Swaps in an antibody Fv against a periplasmic divalent cation tolerance protein

The target was the periplasmic divalent cation tolerance protein from Xanthobacteraceae.

Target sequence (residues written without a prefix): MDLKLVYSTFPSVASAEAVARTVVAERLAACANILPTMISVYAWQGVMERADEVVLLLKTTATCAADLMARVKAEHPYEVPAIVLIPLAGADSDFAAWVGAQTRPGGLPRG

Starting Fv (heavy chain H: and light chain L:, each numbered sequentially): VH: EVQLVESGGGLVKPGGSLRLSCAASGYTFSNYHIHWVRQAPGKGLEWIGYINAGAGTTHYNEKFKTRFTISVDKAKNSAYLQMNSLRAEDTAVYYCTRGVFGRPFLYYWGQGTLVTVSS VL: DIQMTQSPSSLSASVGDRVTITCRASEDKDIDLAWYQQKPGKVPKLLIYDASKLQTGVPSRFSGTGSGTDYTLTISSLQPEDVATYFCQQHYVNIYTFGQGTKLEIK

Folding the sequences together gives this model.
């Protein structure tokens, strides 16, 4: 079982949770972690900007990862959102089995 | 440069239908959302909804959800607003707008197209 | 949907005056708030985003403050070119809502 994390950033906990609930319900991700406070630093139109944002981490399988990222993008409140696939060097075998059991390649039909 | 050009406005009778177009240029169309916003003469701005141009996912102001539909044609770099069962209060200038990378606000605006609903 | 109530609906002020426009959200949520200026006969233009961040090219006499339910746009010294209608706009999750607008005129 080859696990992946999908990382994405959001303007609020509520927006991250909406996406998290969708992708877990559709079995594209096994679970989601929402980190409610993160400081983004970036340049915008030549000005250094600071924003308070939220991190979403999604635990999934290699076979679900592409569909998961596409689903996150489709529901994301941002245009051109940060959506990043993080490969893992390994995982606890019982946890990996659980992730595999909670996910379905291609996901479930949208409600 | 980013450009949005609305078209398809005109006079329509109550109960009628009309499809507005928004032609987009100067950017990768499928990477962004397109919003529709209207403004009745002498009145304020009213957000209608948006479409994720790449995925086709839509979100609407509940007020319009049953009568208005947003769609895209990626081959033509165009978004559409289908308006059905039009009423006099739908008389307005209709704008398409686009946000910017990573922020949920409306930055690029078209010139608008006028829809008049009158018997 | 979260509603935004602007106050006042209209006002007249003299050049050099400090002008304050407020918006109140119907729910205490973590909204994203922006302010727009629409000059007569023109399309709306972004002034302020994230409640307090000034968009590039906007004069420094404009500022925004607020959080939760109460938000304020301030013009520190009104200029003749500031004649416009001003709108606040919230975003929460996937829904956008404008305030009804504030028409600003010069005496």

All structures and binding effects here were computed rather than measured, and they may be mistaken.

1. As far as binding the target goes, H:G99→E with H:P104→S was predicted to be strongly detrimental. In the template, the starting Fv, these CDR-H3 residues had different jobs: the glycine backbone hydrogen-bonded to the target's E79, and the proline rested against Y78. The mutant could not be docked reliably, so its contacts are unknown. Plausibly, glutamate brought bulk and like charge near E79, while serine removed a nonpolar surface.

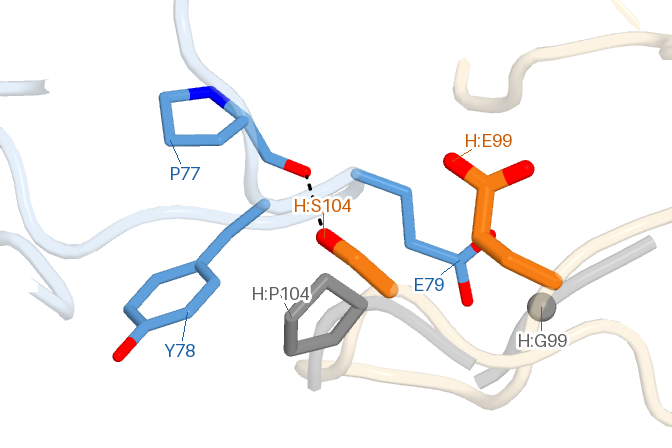
H:G99→E and H:P104→S near P77, Y78 and E79, with old side chains gray, new ones orange and target residues blue. Dashes in these pictures mark polar contacts in a single prediction; the text counts only contacts that most of the models share.

2. Predicted affinity following H:R103→K with L:D32→I, with the template as reference, increased. Lysine kept arginine's hydrogen bond to Y42, and added packing against W44 and a salt bridge to E49. In CDR-L1, aspartate had only grazed P11, whereas isoleucine settled against its nonpolar ring. Either swap could have helped, and this mutant became the template.

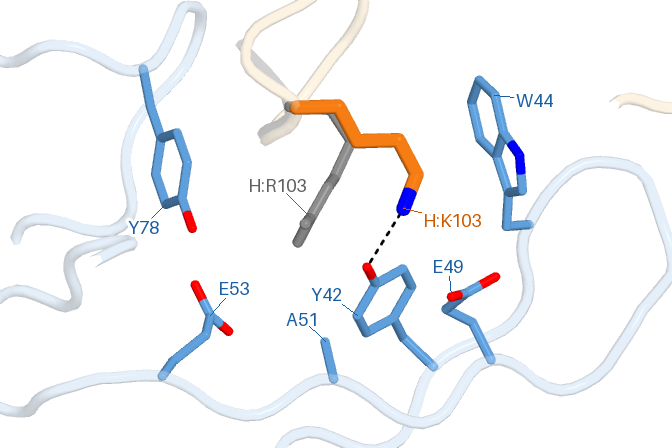
H:R103→K among Y42, W44, E49, A51, E53 and Y78.

3. The modelled outcome of L:I32→T with L:Y49→F for engagement of the target was a loss. The smaller, more polar threonine let go of P11. At framework position L:49, phenylalanine still lay against W44 and E49 but lacked the hydroxyl that had hydrogen-bonded to them. The H:K103 salt bridge also disappeared.

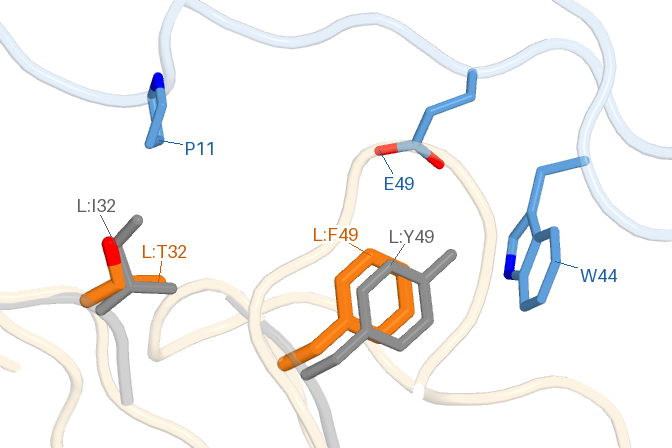
L:Y49→F and L:I32→T with P11, W44 and E49.

4. H:Y32→K with L:Q55→Y was likely a setback for predicted binding. In CDR-H1, tyrosine had covered E79 and V80, but lysine reached only E79. In CDR-L2, a hydrogen bond to Q45 was traded for packing against W44. H:R98 gained a salt bridge to E79, yet the backbones of H:G99, H:V100 and H:G102 lost their hold on that residue, which may have mattered more.

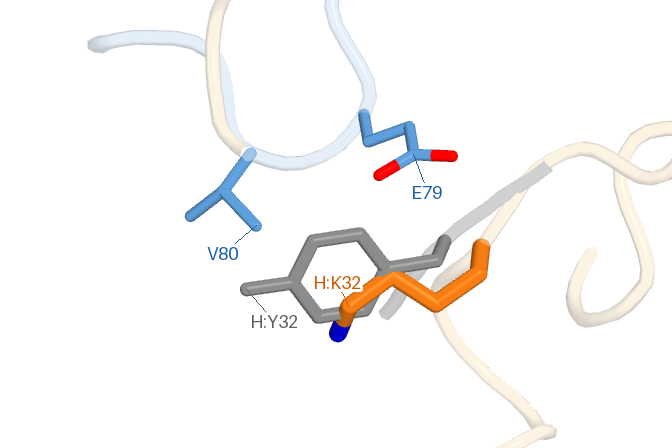
H:Y32→K beside E79 and V80.

5. For binding, L:Y92→R with L:N94→V was computed to be detrimental. The CDR-L3 tyrosine had leaned on the helical A14, which arginine scarcely reached. Asparagine had skimmed E75, H76 and P77, and valine skimmed only E75. An aromatic ring probably covers alanine's methyl group better than a flexible, charged chain does.

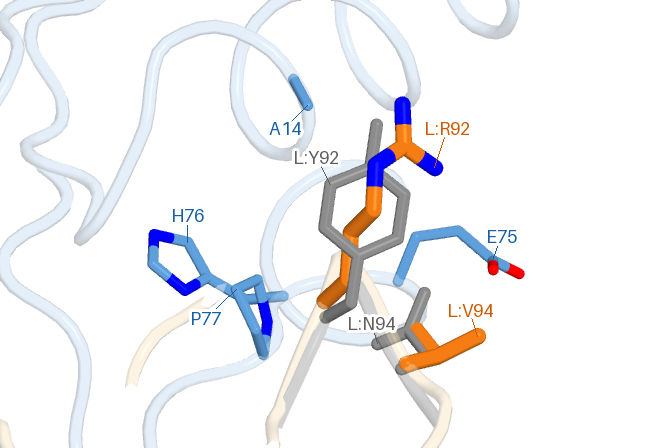
L:N94→V and L:Y92→R near A14, E75, H76 and P77.

6. Following H:Y32→R with H:F101→H, modelled affinity rose above that of the template. Arginine gave up V80 but formed a salt bridge with E79. Phenylalanine had sat against V80, whereas histidine, whose ring is polar, hydrogen-bonded to W44 and lay against W44 and Q45. H:G102 gained a backbone bond to V80 and H:K103 met Y78, although the H:V100–E79, H:K103–E49 and H:Y107–Q45 links were lost. The credit could not be divided, and both swaps entered the template.

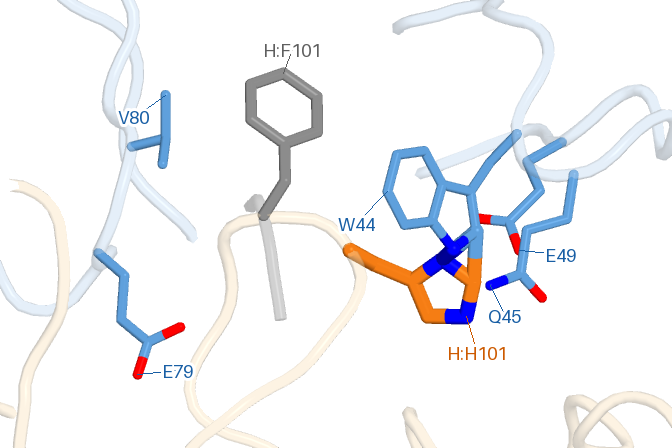
H:F101→H among W44, Q45, E49, E79 and V80.

7. The predicted result of H:H101→F with H:G102→P was a loss. Phenylalanine returned to V80 and bonded to W44 only through its backbone. Proline touched Y42 and W44, but glycine's backbone bonds to E79 and V80 were gone. Proline has no amide hydrogen to donate and restricts loop shape, so it probably suited this position poorly.

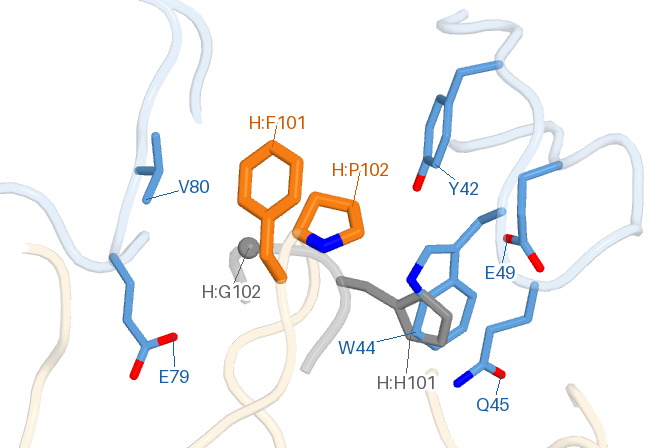
H:H101→F and H:G102→P with Y42, W44, Q45, E49, E79 and V80.

8. H:G102→P with H:K103→G was likely a severe setback, according to the prediction. Proline again exchanged the backbone bonds for contact with Y42 and W44. With no side chain at H:103, the hydrogen bond to Y42 vanished and Y78 was hardly touched. The larger drop than in mutant 7 suggested a role for lysine, though the mutants also differed at H:101.

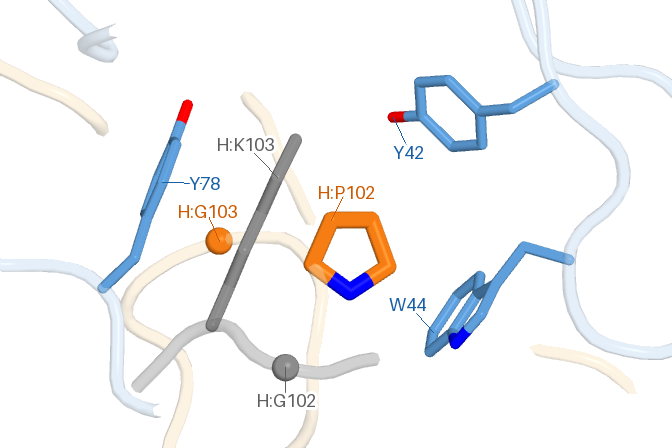
H:G102→P and H:K103→G near Y42, W44 and Y78, with the old binder overlaid on the new pose.

9. As far as predicted binding goes, H:H33→Y with L:I32→W was detrimental. The CDR-H1 histidine had touched E79 and bonded to it through the backbone. Tyrosine lost that bond, though it bonded to the backbones of H76 and Y78 and lay against Y78 and E79. Despite its size, tryptophan made no lasting contact where isoleucine had met P11. Together with mutant 3, this hinted that fit mattered more than bulk at L:32.

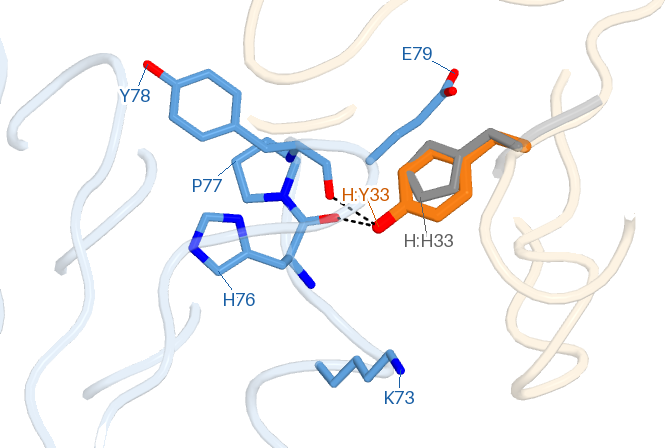
H:H33→Y beside K73, H76, P77, Y78 and E79.

10. Computed affinity after H:G99→V with H:K103→R decreased relative to the template. Arginine kept the Y42 bond and swapped Y78 for W44 and a salt bridge to E49, a reasonable set of contacts. Valine touched E79 but lost glycine's backbone bond, and H:G102 detached from E79 and V80. A branched side chain at H:99 may have displaced the loop.

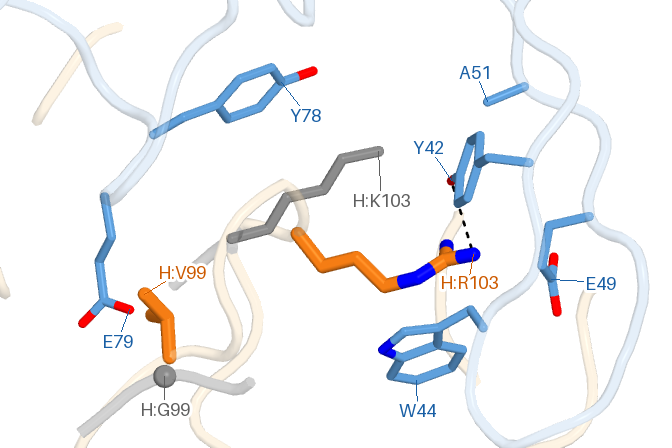
H:K103→R and H:G99→V with Y42, W44, E49, A51, Y78 and E79.

11. For engagement of the target, the modelled outcome of H:T57→L with H:P104→D was a large loss. The CDR-H2 threonine had hydrogen-bonded to the backbone of A74, which leucine could only press against. Aspartate left Y78 and merely brushed P11. As in mutant 1, a polar replacement for H:P104 accompanied a steep fall, suggesting that this site favors nonpolar side chains.

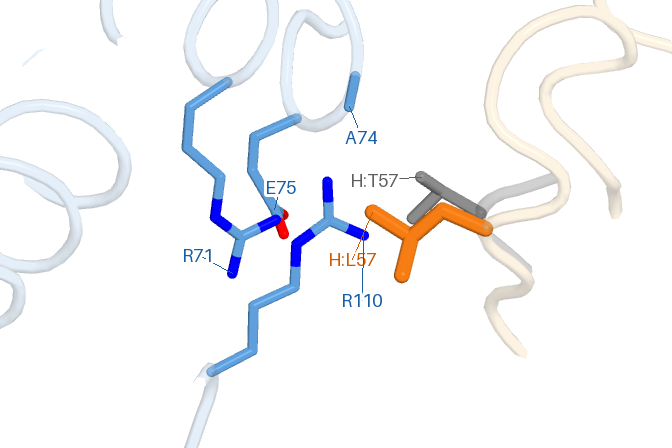
H:T57→L near R71, A74, E75 and R110.

12. H:N31→S with H:R32→Y was likely a wash in predicted binding. Asparagine and serine both made only glancing contacts. Tyrosine gave up the E79 salt bridge but regained V80, while H:V100 recovered its backbone bond to E79 and H:H101 shifted from W44 toward V80. The salt bridge therefore seemed dispensable. The template was kept.

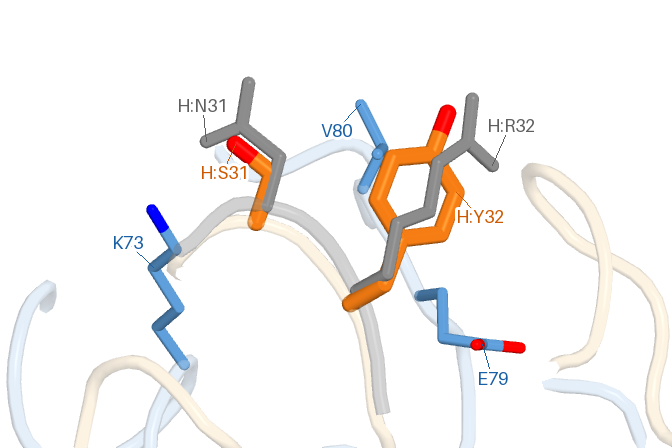
H:R32→Y and H:N31→S beside K73, E79 and V80.

13. In terms of binding, H:N31→L with H:H101→I was predicted to be neutral. Leucine remained as peripheral as asparagine. Isoleucine exchanged histidine's contacts with W44 and Q45 for V80. Backbone bonds from H:G99 and H:G102 were lost, perhaps offset by the return of the H:V100–E79 bond and the H:K103–E49 salt bridge. Histidine was apparently not essential, but it stayed in the template.

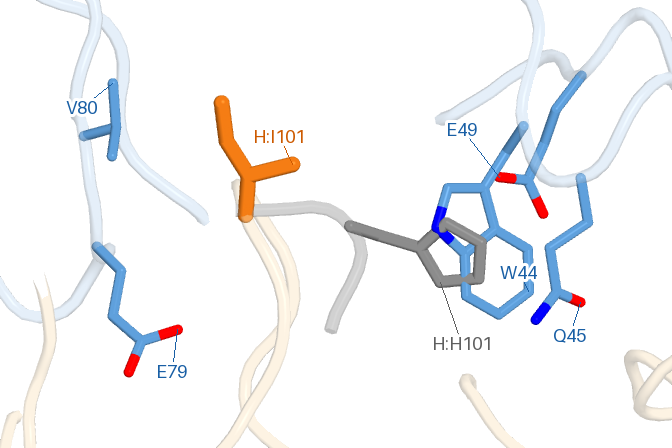
H:H101→I among W44, Q45, E49, E79 and V80.

14. Against the template, predicted affinity following H:N31→E with L:V93→F fell. Glutamate, like asparagine, made little contact. In CDR-L3, phenylalanine retained valine's contacts with A14 and S15 and added A18. The contacts did not explain the decline, although repulsion between the new glutamate and E79 was possible.

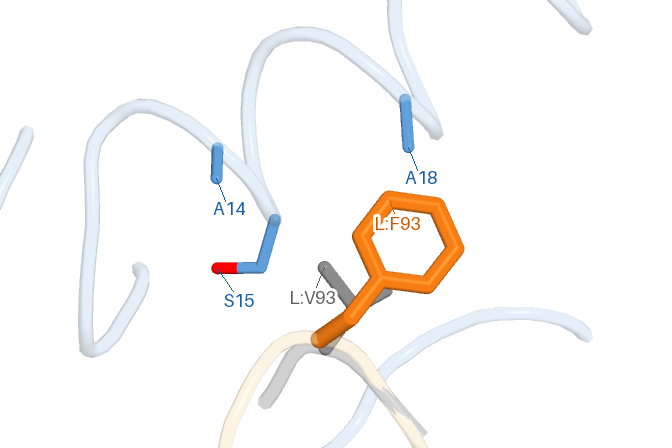
L:V93→F against A14, S15 and A18.

15. The computed outcome of H:G99→Q with L:Y49→D was a loss of engagement. Glutamine bonded to the backbone of P77 in place of glycine's bond to E79, and H:G102 again lost E79 and V80. Aspartate abandoned the hydrogen bond and packing that tyrosine had made with E49, as might be expected of one acid facing another.

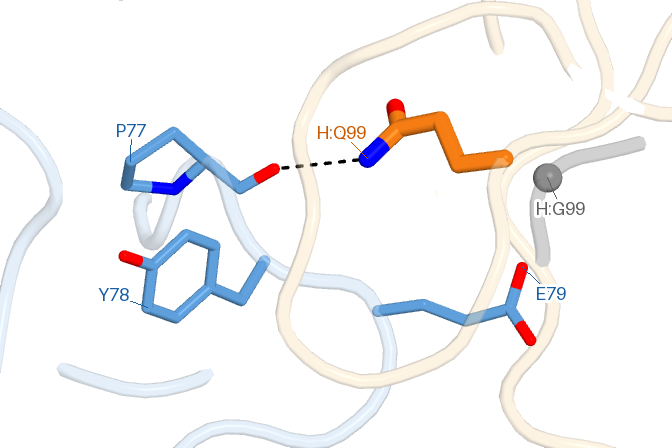
H:G99→Q near P77, Y78 and E79.

16. H:T57→L with H:G99→K was likely a setback for modelled binding. Leucine touched A74 and E75 without threonine's hydrogen bond. Lysine bonded to the backbone of P77 and lay along E79 but formed no salt bridge, and both H:99 and H:G102 lost their backbone bonds to E79. Acidic, nonpolar, amide and basic replacements for H:G99 had all fared badly, albeit always with a second swap, so the likely problem was having a side chain there at all.

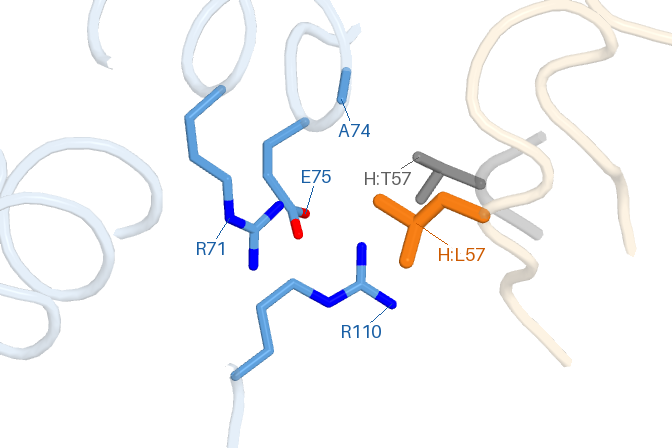
H:T57→L with R71, A74, E75 and R110.

17. As far as binding the target goes, H:R32→Y with H:P104→I was predicted to be beneficial. Tyrosine again covered E79 and V80 in place of the salt bridge. Proline had touched only Y78, whereas isoleucine spanned the rings of P11, P77 and Y78. The H:V100–E79 bond and H:K103–E49 salt bridge returned, while the H:G102–V80 bond went. Since the same tyrosine swap was part of the neutral mutant 12, isoleucine was the more probable source of the gain. Both swaps were kept.

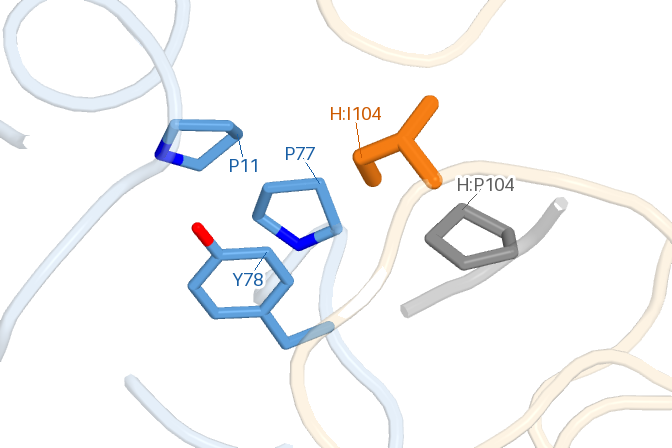
H:P104→I among P11, P77 and Y78, with the old binder overlaid on the new pose.

Mutant 17 was the best design overall, with a confidently modelled interface and much better predicted binding than the start. It carried H:F101→H, H:R103→K, H:P104→I and L:D32→I, with H:32 restored to tyrosine.

Final Fv: VH: EVQLVESGGGLVKPGGSLRLSCAASGYTFSNYHIHWVRQAPGKGLEWIGYINAGAGTTHYNEKFKTRFTISVDKAKNSAYLQMNSLRAEDTAVYYCTRGVHGKIFLYYWGQGTLVTVSS VL: DIQMTQSPSSLSASVGDRVTITCRASEDKDIILAWYQQKPGKVPKLLIYDASKLQTGVPSRFSGTGSGTDYTLTISSLQPEDVATYFCQQHYVNIYTFGQGTKLEIK

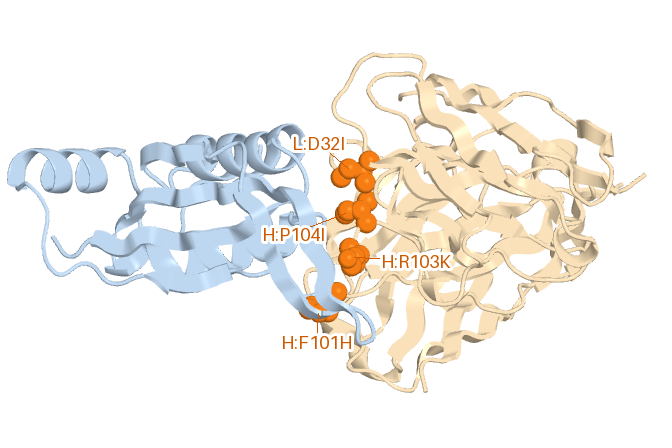
The final complex, with the target pale blue, the binder pale orange and side chains that differ from the start as orange spheres.

What this target wants from a binder is inferred from paired swaps, so each preference is tentative. Around E79, the predictions favored backbone hydrogen bonds from H:H33, H:G99, H:V100 and H:G102, with both glycines preserved. Tyrosine or arginine served at H:32, and histidine or isoleucine at H:101. Against P11, P77 and Y78, they favored medium-sized nonpolar side chains, namely isoleucine at H:104 and L:32.

On the strands bearing Y42, W44 and E49, the predictions favored a long basic residue at H:103, with lysine in the best designs, and tyrosine at L:49. Toward the edges, they favored keeping the hydrogen bonds of H:T57 to A74 and L:Q55 to Q45, along with L:Y92 and L:V93 against A14.

They disfavored side chains at H:99, proline at H:102, glycine at H:103, polar residues at H:104, tryptophan at L:32, and new acids near E49 or E79. Extra contacts were no guarantee of better predicted binding, especially when they came at the expense of the backbone bonds to E79.